Biochemist: The target is the UPF0102 protein J3U88_00545 from Acidobacteriota, or possibly one domain of it: MIFQLVERLRGMLMPTPFWPISPWKRGEYLARRWYHRRGYHLLAKNWRHGRGEIDLIMANPREVVFVEVKARSGTTEPALHTTLSPDQKKRLTRLAQRYLNQWPEQRIPWRFDLVLVWLRRDRRHRIICTRMLKP

The starting design is a 69-residue minibinder: GYSKDDLKEMAEFLRDQIKSLAETVKDVADNLGKMSEKEKELLFSLIEKVAKQLSEFKAYLIKNIKKLQ

Modelled complex:
């Protein structure tokens, strides 16, 4: 509980100067908002460890969700394919565990989601969320 | 510069962040009895930093909205 409250507050901190135009990627913002409206809070964005990167880390009191965001444009709904090789699963699992090891006294269920943001004309969008890895 | 639609989305983001801060402050208040003095000091300091940044972002947003005139 306490570590989540600290991470929620740190995740709200913005770099200074405020938002260079490019850090506010519309796809990532829309994905973040989608989770927030479902009771999740942002813990980190663009979290890096070694060669690995996680686009969003979201959490509620019951679980942590590691999120990869893909943005696609066009008039045809894109197909989403989430098959992972065993090596890919191992890498994502190690990356998630590396983040979670910062708070070793707590064990929280976690998963990886793939979120496709289909960007349509006139600023419309659709979110397609699929579980990529469930340990 | 920002388009009108970009500024609208920034305003929605600001509202979402204010709501998230309010929810987090409530959760902090509900759990004060379970916290050490050091944990409280850290959380209060972070709340102050977030609140200050949201106020500055609000000012930044207003400044950019005025540029559409």
């Amino acid at each position: 509980m306490i570590f989540q409250l600290v991470e929620r507050l740190r995740g709200m901190l913005m770099p200074t100067p405020f938002w260079p135009i490019s850090p506010w990627k519309r796809g990532e913002y829309l994905a973040r908002r989608w989770y927030h409206r479902r009771g999740y809070h942002l813990l980190a964005k663009n979290w890096r460890h070694g060669r690995g990167e996680i686009d969003l880390i979201m959490a509620n009191p019951r679980e942590v969700v590691f999120v990869e965001v893909k943005a696609r444009s066009g008039t045809t709904e894109p197909a989403l394919h989430t098959t992972l090789s065993p090596d890919q699963k191992k890498r994502l699992t190690r990356l998630a565990q590396r983040y979670l090891n910062q708070w070793p006294e707590q064990r929280i269920p976690w998963r990886f989601d793939l979120v496709l943001v289909w960007l349509r004309r006139d600023r419309r969008h659709r979110i397609i969320c699929t579980r990529m890895l469930k340990p | 510069g920002y388009s009108k639609d970009d500024l609208k989305e920034m305003a929605e983001f600001l509202r979402d962040q204010i709501k998230s801060l309010a929810e987090t402050v409530k959760d902090v208040a509900d759990n004060l009895g379970k916290m050490s003095e050091k944990e409280k000091e850290l959380l209060f300091s972070l709340i102050e930093k977030v609140a200050k940044q949201l106020s500055e972002f609000k000012a930044y947003l207003i400044k950019n909205i005025k540029k559409l005139q």

How does it sit?

Structural biologist: Every structure and outcome here comes from a prediction model, with nothing measured at the bench. Both binder helices lie against the target's N-terminal helix, covering I2, L5, V6, L9, M12 and L13, and continue past the loop bearing F18 and W19. Acidic residues on the binder's first helix pair with the target's R8, R26, R33 and R123.

Biochemist: Take S20F/E23K first. The binder's S20 hydrogen-bonds to the target's H41 and touches M12 and H36, while E23 rests against H41.

Structural biologist: The predicted loss is large. F20 reaches the target's R8, M12 and H41 but cannot keep the hydrogen bond, and K23 brings positive charge near R8. Either mutation could be responsible.

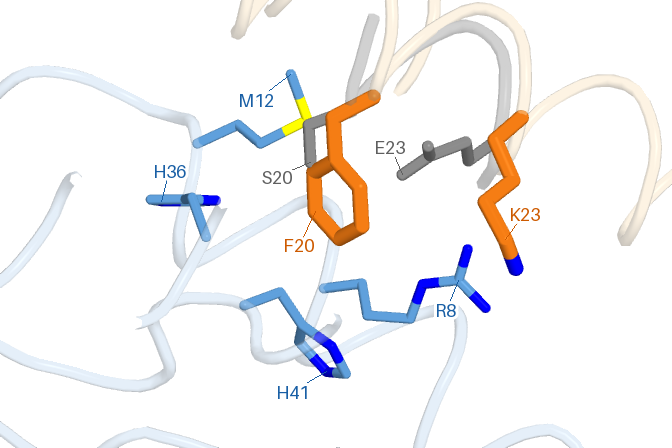
S20F/E23K by the target's R8, M12, H36 and H41, with old side chains gray, new ones orange and target residues blue. Each close-up shows one of several predicted models, with close polar atoms joined by dashes; the text counts only contacts that most of the models share.

Biochemist: What about E9N/Y60R? E9 forms salt bridges with the target's R26 and R123, and Y60 touches its F18.

Structural biologist: The pair is predicted to be tolerated, and the starting design remains the incumbent, our running best. N9 hydrogen-bonds to both arginines, perhaps making up for the missing charge, and R60 still reaches F18.

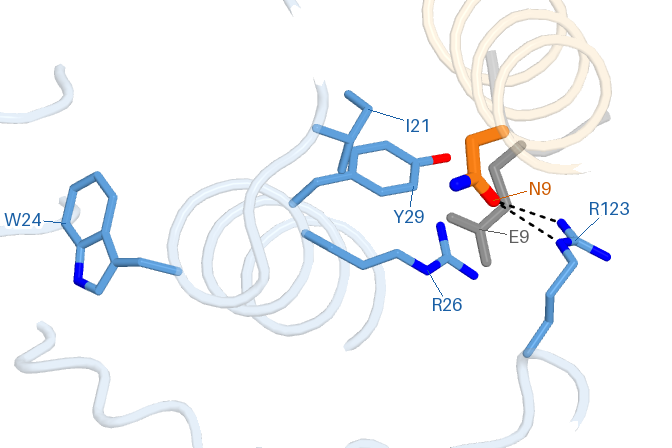
E9N with the target's R26, Y29 and R123.

Biochemist: D27E lengthens the acid that pairs with the target's R8.

Structural biologist: Computed binding goes down. E27 keeps the salt bridge and adds contact with the target's L5, so the contacts don't explain it. A longer, more flexible side chain may cost more to hold in place.

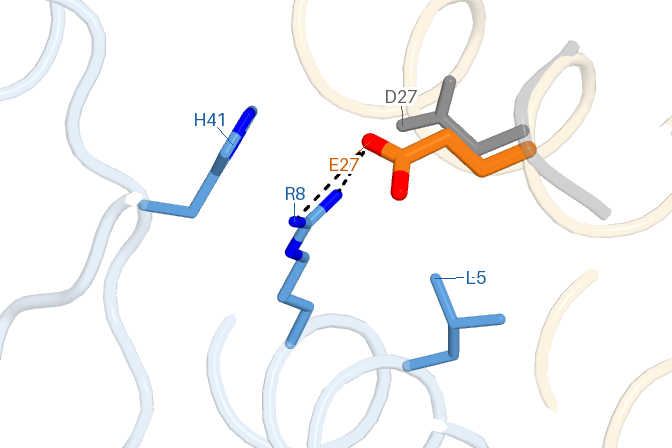
D27E beside the target's L5 and R8.

Biochemist: And E12D/E23M? E12 pairs with the target's R33, and E23 lies against its H41.

Structural biologist: That variant comes out behind in the prediction. D12 retains the bridge, but M23 only grazes R8 and H41, and the binder's S20 loses touch with H36. Looser contact around the histidines may matter, though the mutations aren't separated.

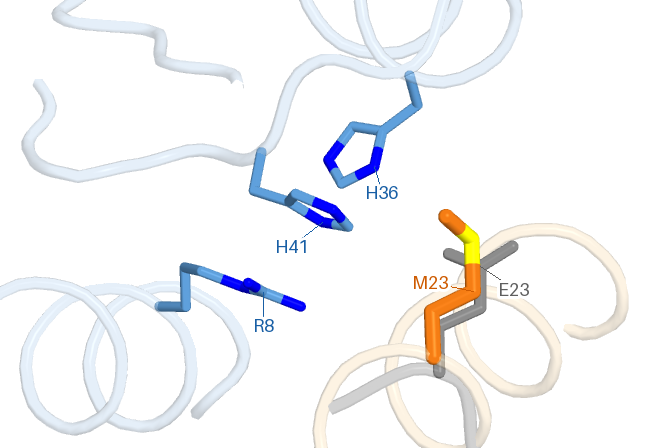
E23M near the target's R8, H36 and H41.

Biochemist: D6N/E12Y replaces the acids that bridge to the target's R123 and R33, respectively.

Structural biologist: The modelled interaction gets weaker. N6 hardly reaches R123, and Y12 just brushes Y29 and R33. Giving up both salt bridges together is a plausible cause.

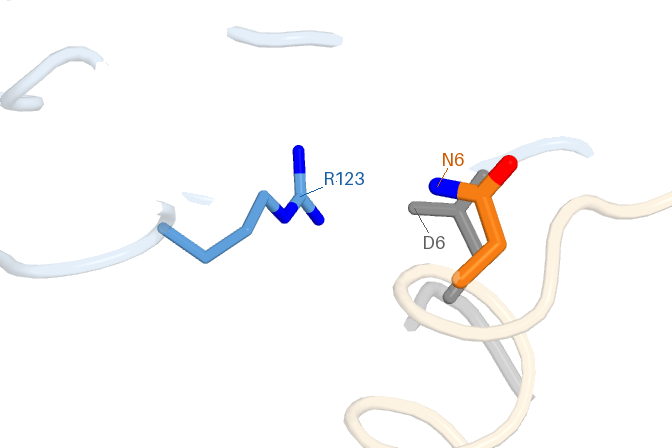
D6N and the target's R123.

Biochemist: T24 hydrogen-bonds to the target's R8 and nestles against R8 and L9. What does T24I do?

Structural biologist: It is predicted to be damaging. Isoleucine still touches both, but has no hydroxyl for the hydrogen bond, and the binder's E23 loses contact with H41. The position seems to favor something small and polar.

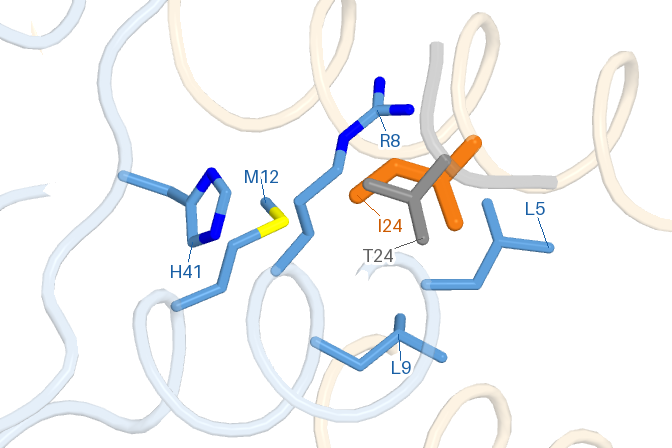
T24I among the target's R8, L9, M12 and H41.

Biochemist: Next is M10L/F57W. M10 touches the target's W19, and F57 its M14, F18 and W19.

Structural biologist: Computed binding is essentially unchanged, so the incumbent stays. Both positions give up W19: L10 meets F18, while W57 lies against M14, P17 and F18. The target's loop apparently accepts more than one hydrophobic arrangement.

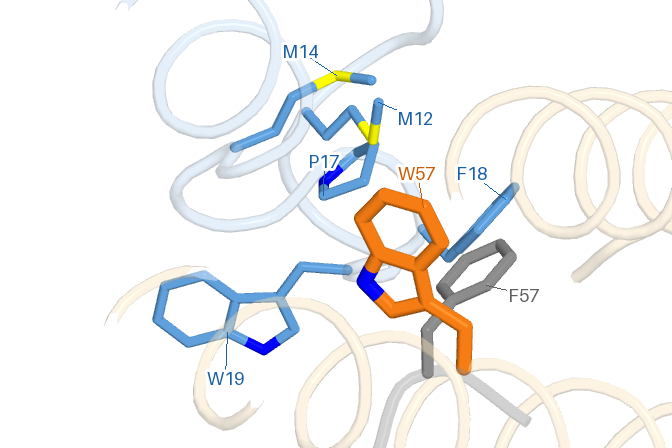
F57W with the target's M14, P17, F18 and W19.

Biochemist: What if E12A alone removes the side chain that bridges to the target's R33?

Structural biologist: It is predicted to be tolerated, without a gain. Alanine makes only glancing contact with Y29 and R33, so that bridge looks dispensable. This casts suspicion on D6N and E23M in the earlier pairs, although aspartate or tyrosine at 12 could carry costs of their own.

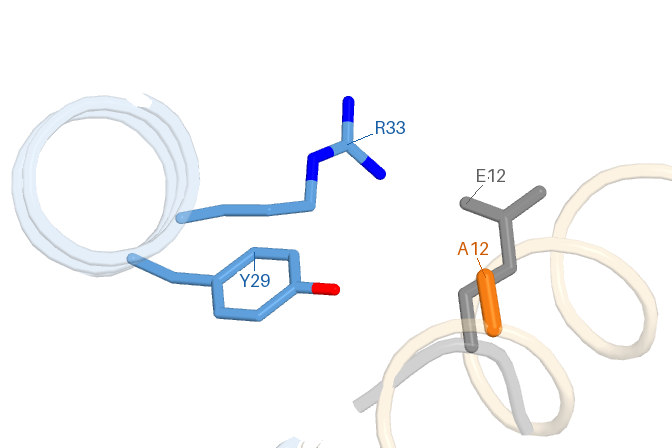
E12A facing the target's Y29 and R33.

Biochemist: L21 touches the target's M12. How does L21F fare?

Structural biologist: It is predicted to be advantageous and becomes the incumbent. F21 reaches L9 as well as M12, probably filling space along the hydrophobic face of the target's helix. The binder's D16 also gains a hydrogen bond to Y29.

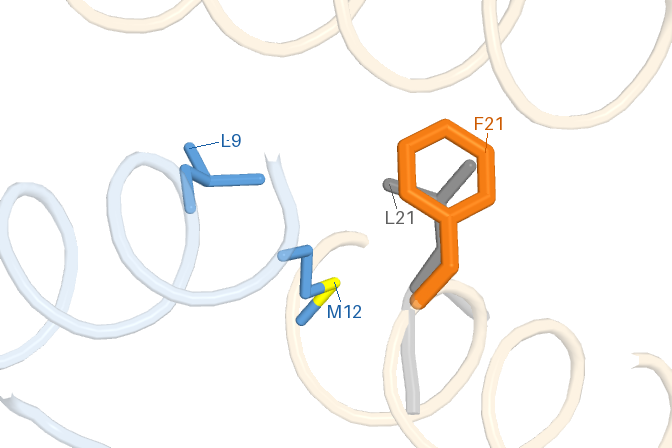
L21F against the target's L9 and M12.

Biochemist: Now S3W, in the binder's opening loop, where serine only skims the target's R123.

Structural biologist: The prediction puts it level with the incumbent, which stays. W3 finds no lasting partner, and the binder's Y2 and Y60 lose their contacts with W19 and F18. A large ring presumably offers little without a surface to cover.

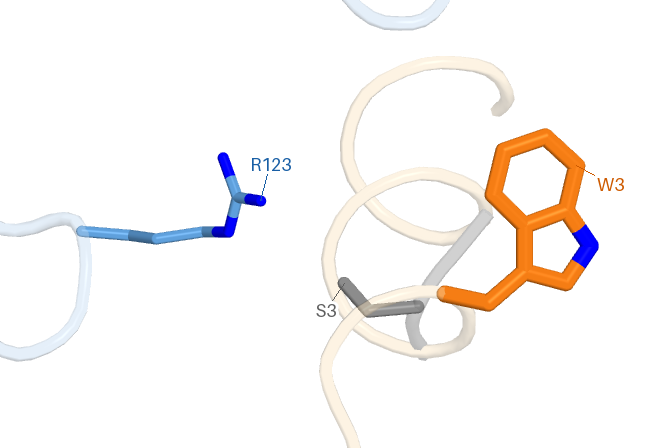
S3W and the target's R123.

Biochemist: What of T24Q/M35I? In the incumbent, T24 hydrogen-bonds to the target's R8 and also touches L9 and M12. M35, between the binder's helices, meets the target's I2.

Structural biologist: Computed binding goes down sharply. Q24 stays against R8 and L9 without the hydrogen bond, while I35 leaves I2 and scarcely reaches L5. The binder's V28 loses L5 too. Polarity alone may not suffice at 24, but M35I could share the blame.

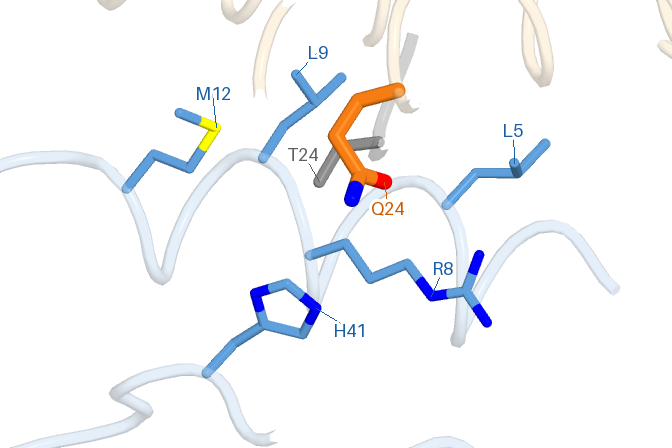
T24Q amid the target's L5, R8, L9 and M12.

Biochemist: Then Y2I/E9Y. Both old residues touch the target's W19, and E9 also bridges to R26 and R123.

Structural biologist: There is no clear predicted gain or loss, and neither is kept. The binder's I2 has no stable contact, while Y9 lies against both arginines. An aromatic ring can sit favorably beside arginine, which may offset the lost bridges.

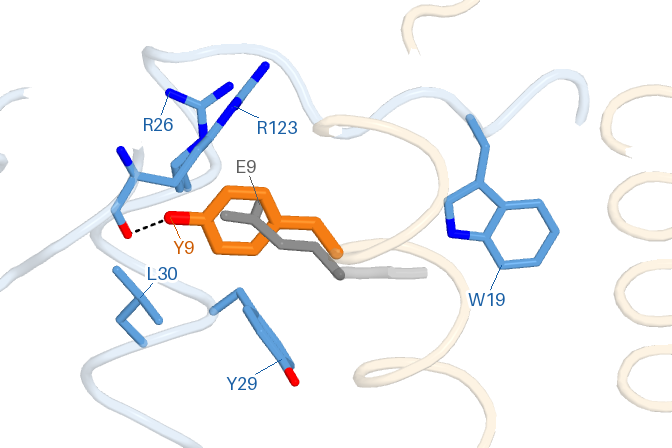
E9Y with the target's W19, R26 and R123.

Biochemist: Consider E39Q/L68A, both in the second helix. E39 touches the target's I2, and L68 has no regular partner on the target.

Structural biologist: This variant comes out ahead in the prediction, and both mutations join L21F in the incumbent. Q39 still touches I2, and A68 stays clear of the target. Elsewhere, the binder's D6 and E9 gain contact and a hydrogen bond, respectively, with W19, while F13 shifts from M14 to T16. A neutral amide may suit isoleucine better than a charge does, but neither mutation can claim the credit alone.

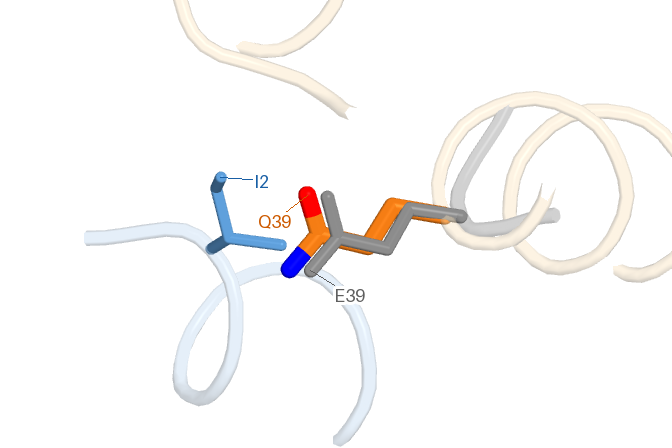
E39Q next to the target's I2.

Biochemist: How about T24Y/K49Y? T24 holds its hydrogen bond to the target's R8, beside L9 and M12, and K49 lies against L13.

Structural biologist: The predicted loss is severe, and the binder can't be placed reliably, so there are no new contacts to interpret. Crowding at 24 would fit the earlier variants, though K49Y may contribute.

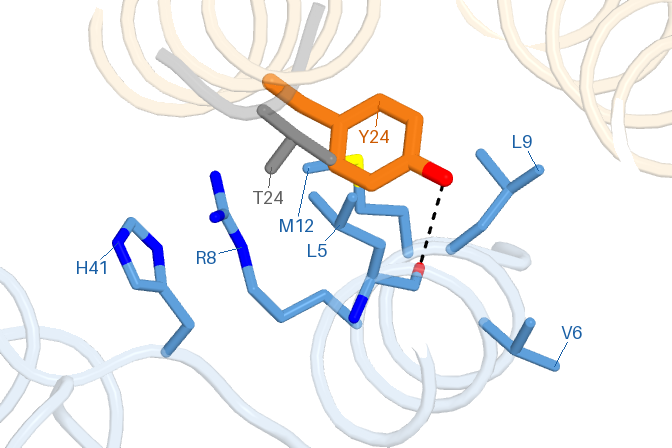
T24Y with the target's R8, L9 and M12.

Biochemist: E9R reverses the charge of a residue that now hydrogen-bonds to the target's W19 and bridges to R26 and R123.

Structural biologist: The modelled interaction gets much weaker. R9 sits close to both arginines, and the binder's Y2, D6 and M10 all lose W19. Since neutral residues were tolerated here in paired variants, repulsion is a likelier cause than simply losing the acid.

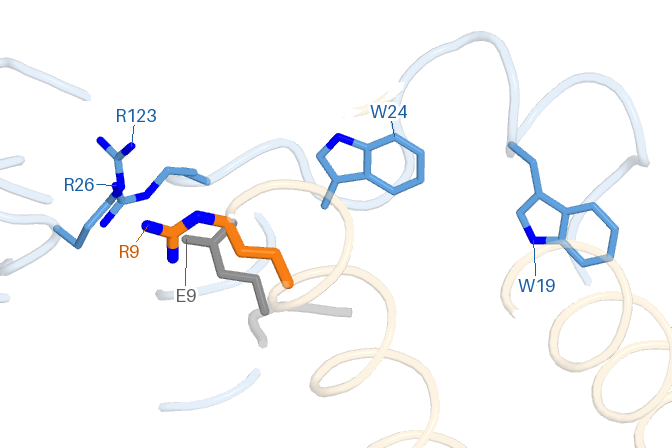
E9R near the target's W19, R26 and R123.

Biochemist: And T24W by itself, replacing the threonine that meets the target's R8, L9 and M12?

Structural biologist: It is predicted to be very damaging. W24 touches those residues and L5, even hydrogen-bonding to L5's backbone, but the bond to R8 is gone. Farther away, the binder's D5 loses its bridge to R123, and D6 and E9 lose interactions with W19. The bulky ring probably shifts the whole helix, so extra local contact can mislead.

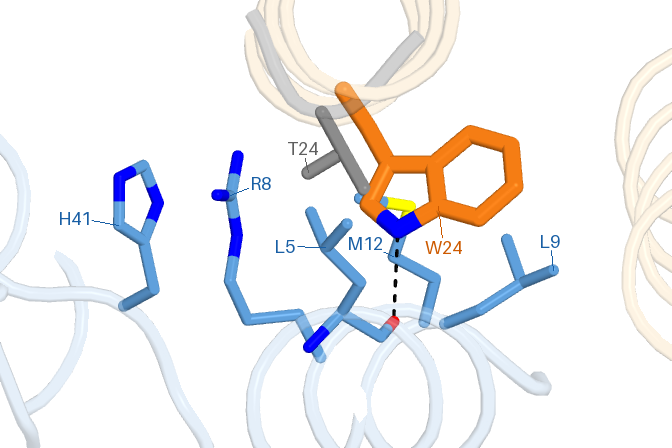
T24W among the target's L5, R8, L9 and M12.

Biochemist: D27N/Q39E neutralizes the partner of the target's R8 and restores glutamate where Q39 touches I2.

Structural biologist: It comes out far behind in the prediction. N27 has only faint contact with L5 and R8, E39 still meets I2, and the W19 interactions gained with E39Q/L68A disappear. The lost R8 salt bridge probably matters, but the reversion may too.

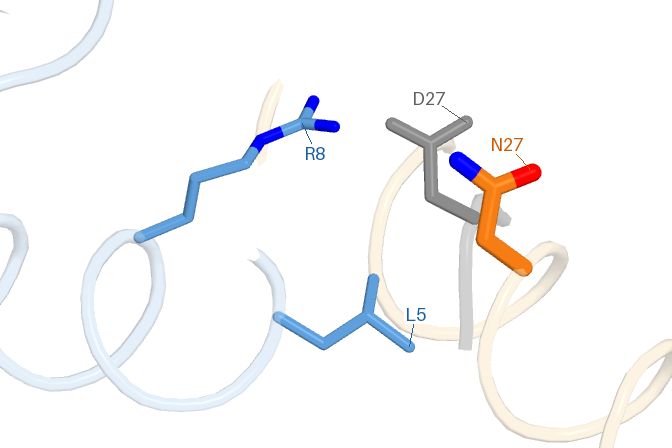
D27N beside the target's L5 and R8.

Biochemist: What happens with E23Q/Y60E? E23 currently hydrogen-bonds to the target's H36 and touches H41, while Y60 just brushes F18.

Structural biologist: Computed binding goes up, and the incumbent takes both mutations. Q23 keeps H41 without the bond to H36, and E60 has no persistent target contact. The binder's E12 and D16 gain salt bridges to R37, which may account for the improvement, though I can't assign it to either mutation.

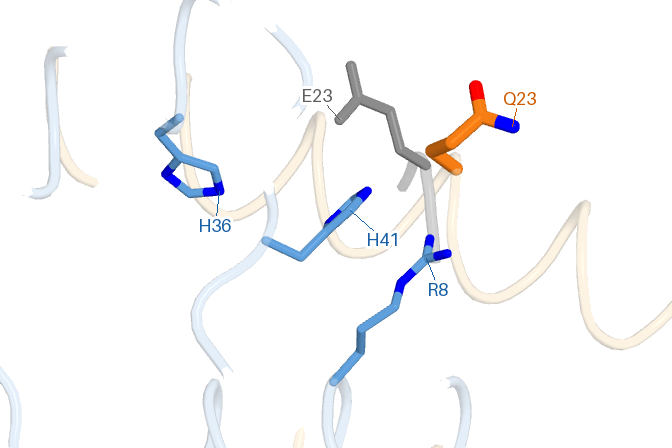
E23Q by the target's R8, H36 and H41.

Biochemist: V50 sits among the target's L9, M12 and L13. What does V50I, with one more carbon, do?

Structural biologist: It brings a large predicted loss. I50 keeps L9 and M12 but loses L13, and the binder's D6 and E9 give up interactions with W19. The fit is probably so snug that even this addition displaces the binder.

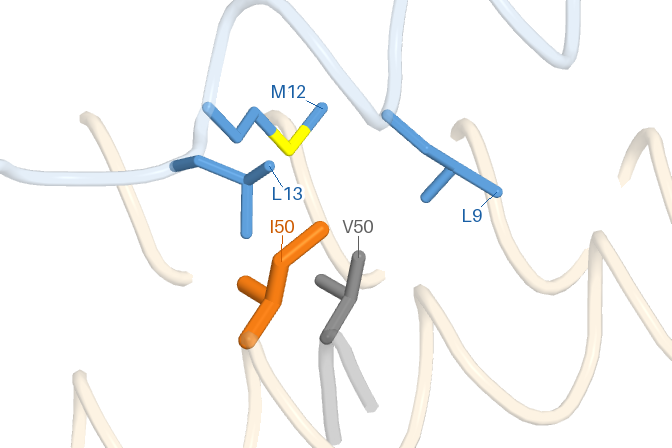
V50I against the target's L9, M12 and L13.

Biochemist: Which design is best overall?

Structural biologist: The one carrying L21F/E23Q/E39Q/Y60E/L68A, which has a confidently modelled interface and comes out far ahead of the start in the prediction. Its sequence is: GYSKDDLKEMAEFLRDQIKSFAQTVKDVADNLGKMSEKQKELLFSLIEKVAKQLSEFKAELIKNIKKAQ

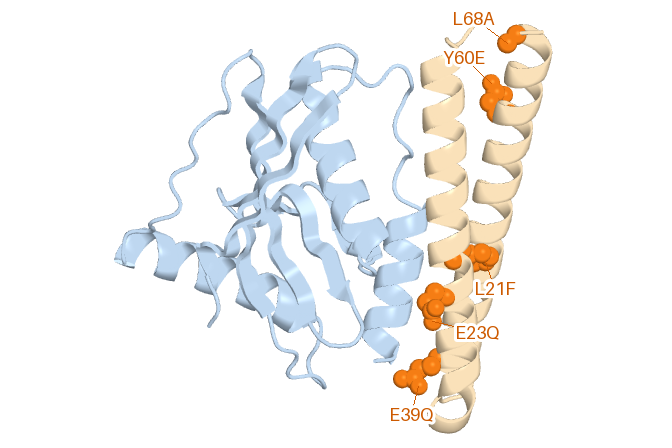
The final complex, with the target pale blue, the binder pale orange and side chains that differ from the start as orange spheres.

Biochemist: So what does this target want from a binder?

Structural biologist: The predictions favor a closely fitted hydrophobic surface against its N-terminal helix, supplied by the binder's F21, V28, M35, L42, L43, L46, I47 and V50, though most of those were never varied. Position 21 benefits from an aromatic ring, whereas 50 prefers valine to isoleucine. Beside the target's R8, they favor small polar partners: threonine at 24 and aspartate at 27. Serine at 20 and glutamine at 23 face the target's histidines, and glutamine at 39 meets I2, although the evidence for these comes from paired mutations.

At the other end, the binder's Y2, M10, F13 and F57 cover W19, with some latitude, and acids at 5, 6, 9, 12 and 16 meet the target's R26, R33, R37 and R123. Not every one of those bridges appears essential. The predictions argue against positive charge at 9, disturbing the aspartate at 27, and extra bulk at 24 or 50.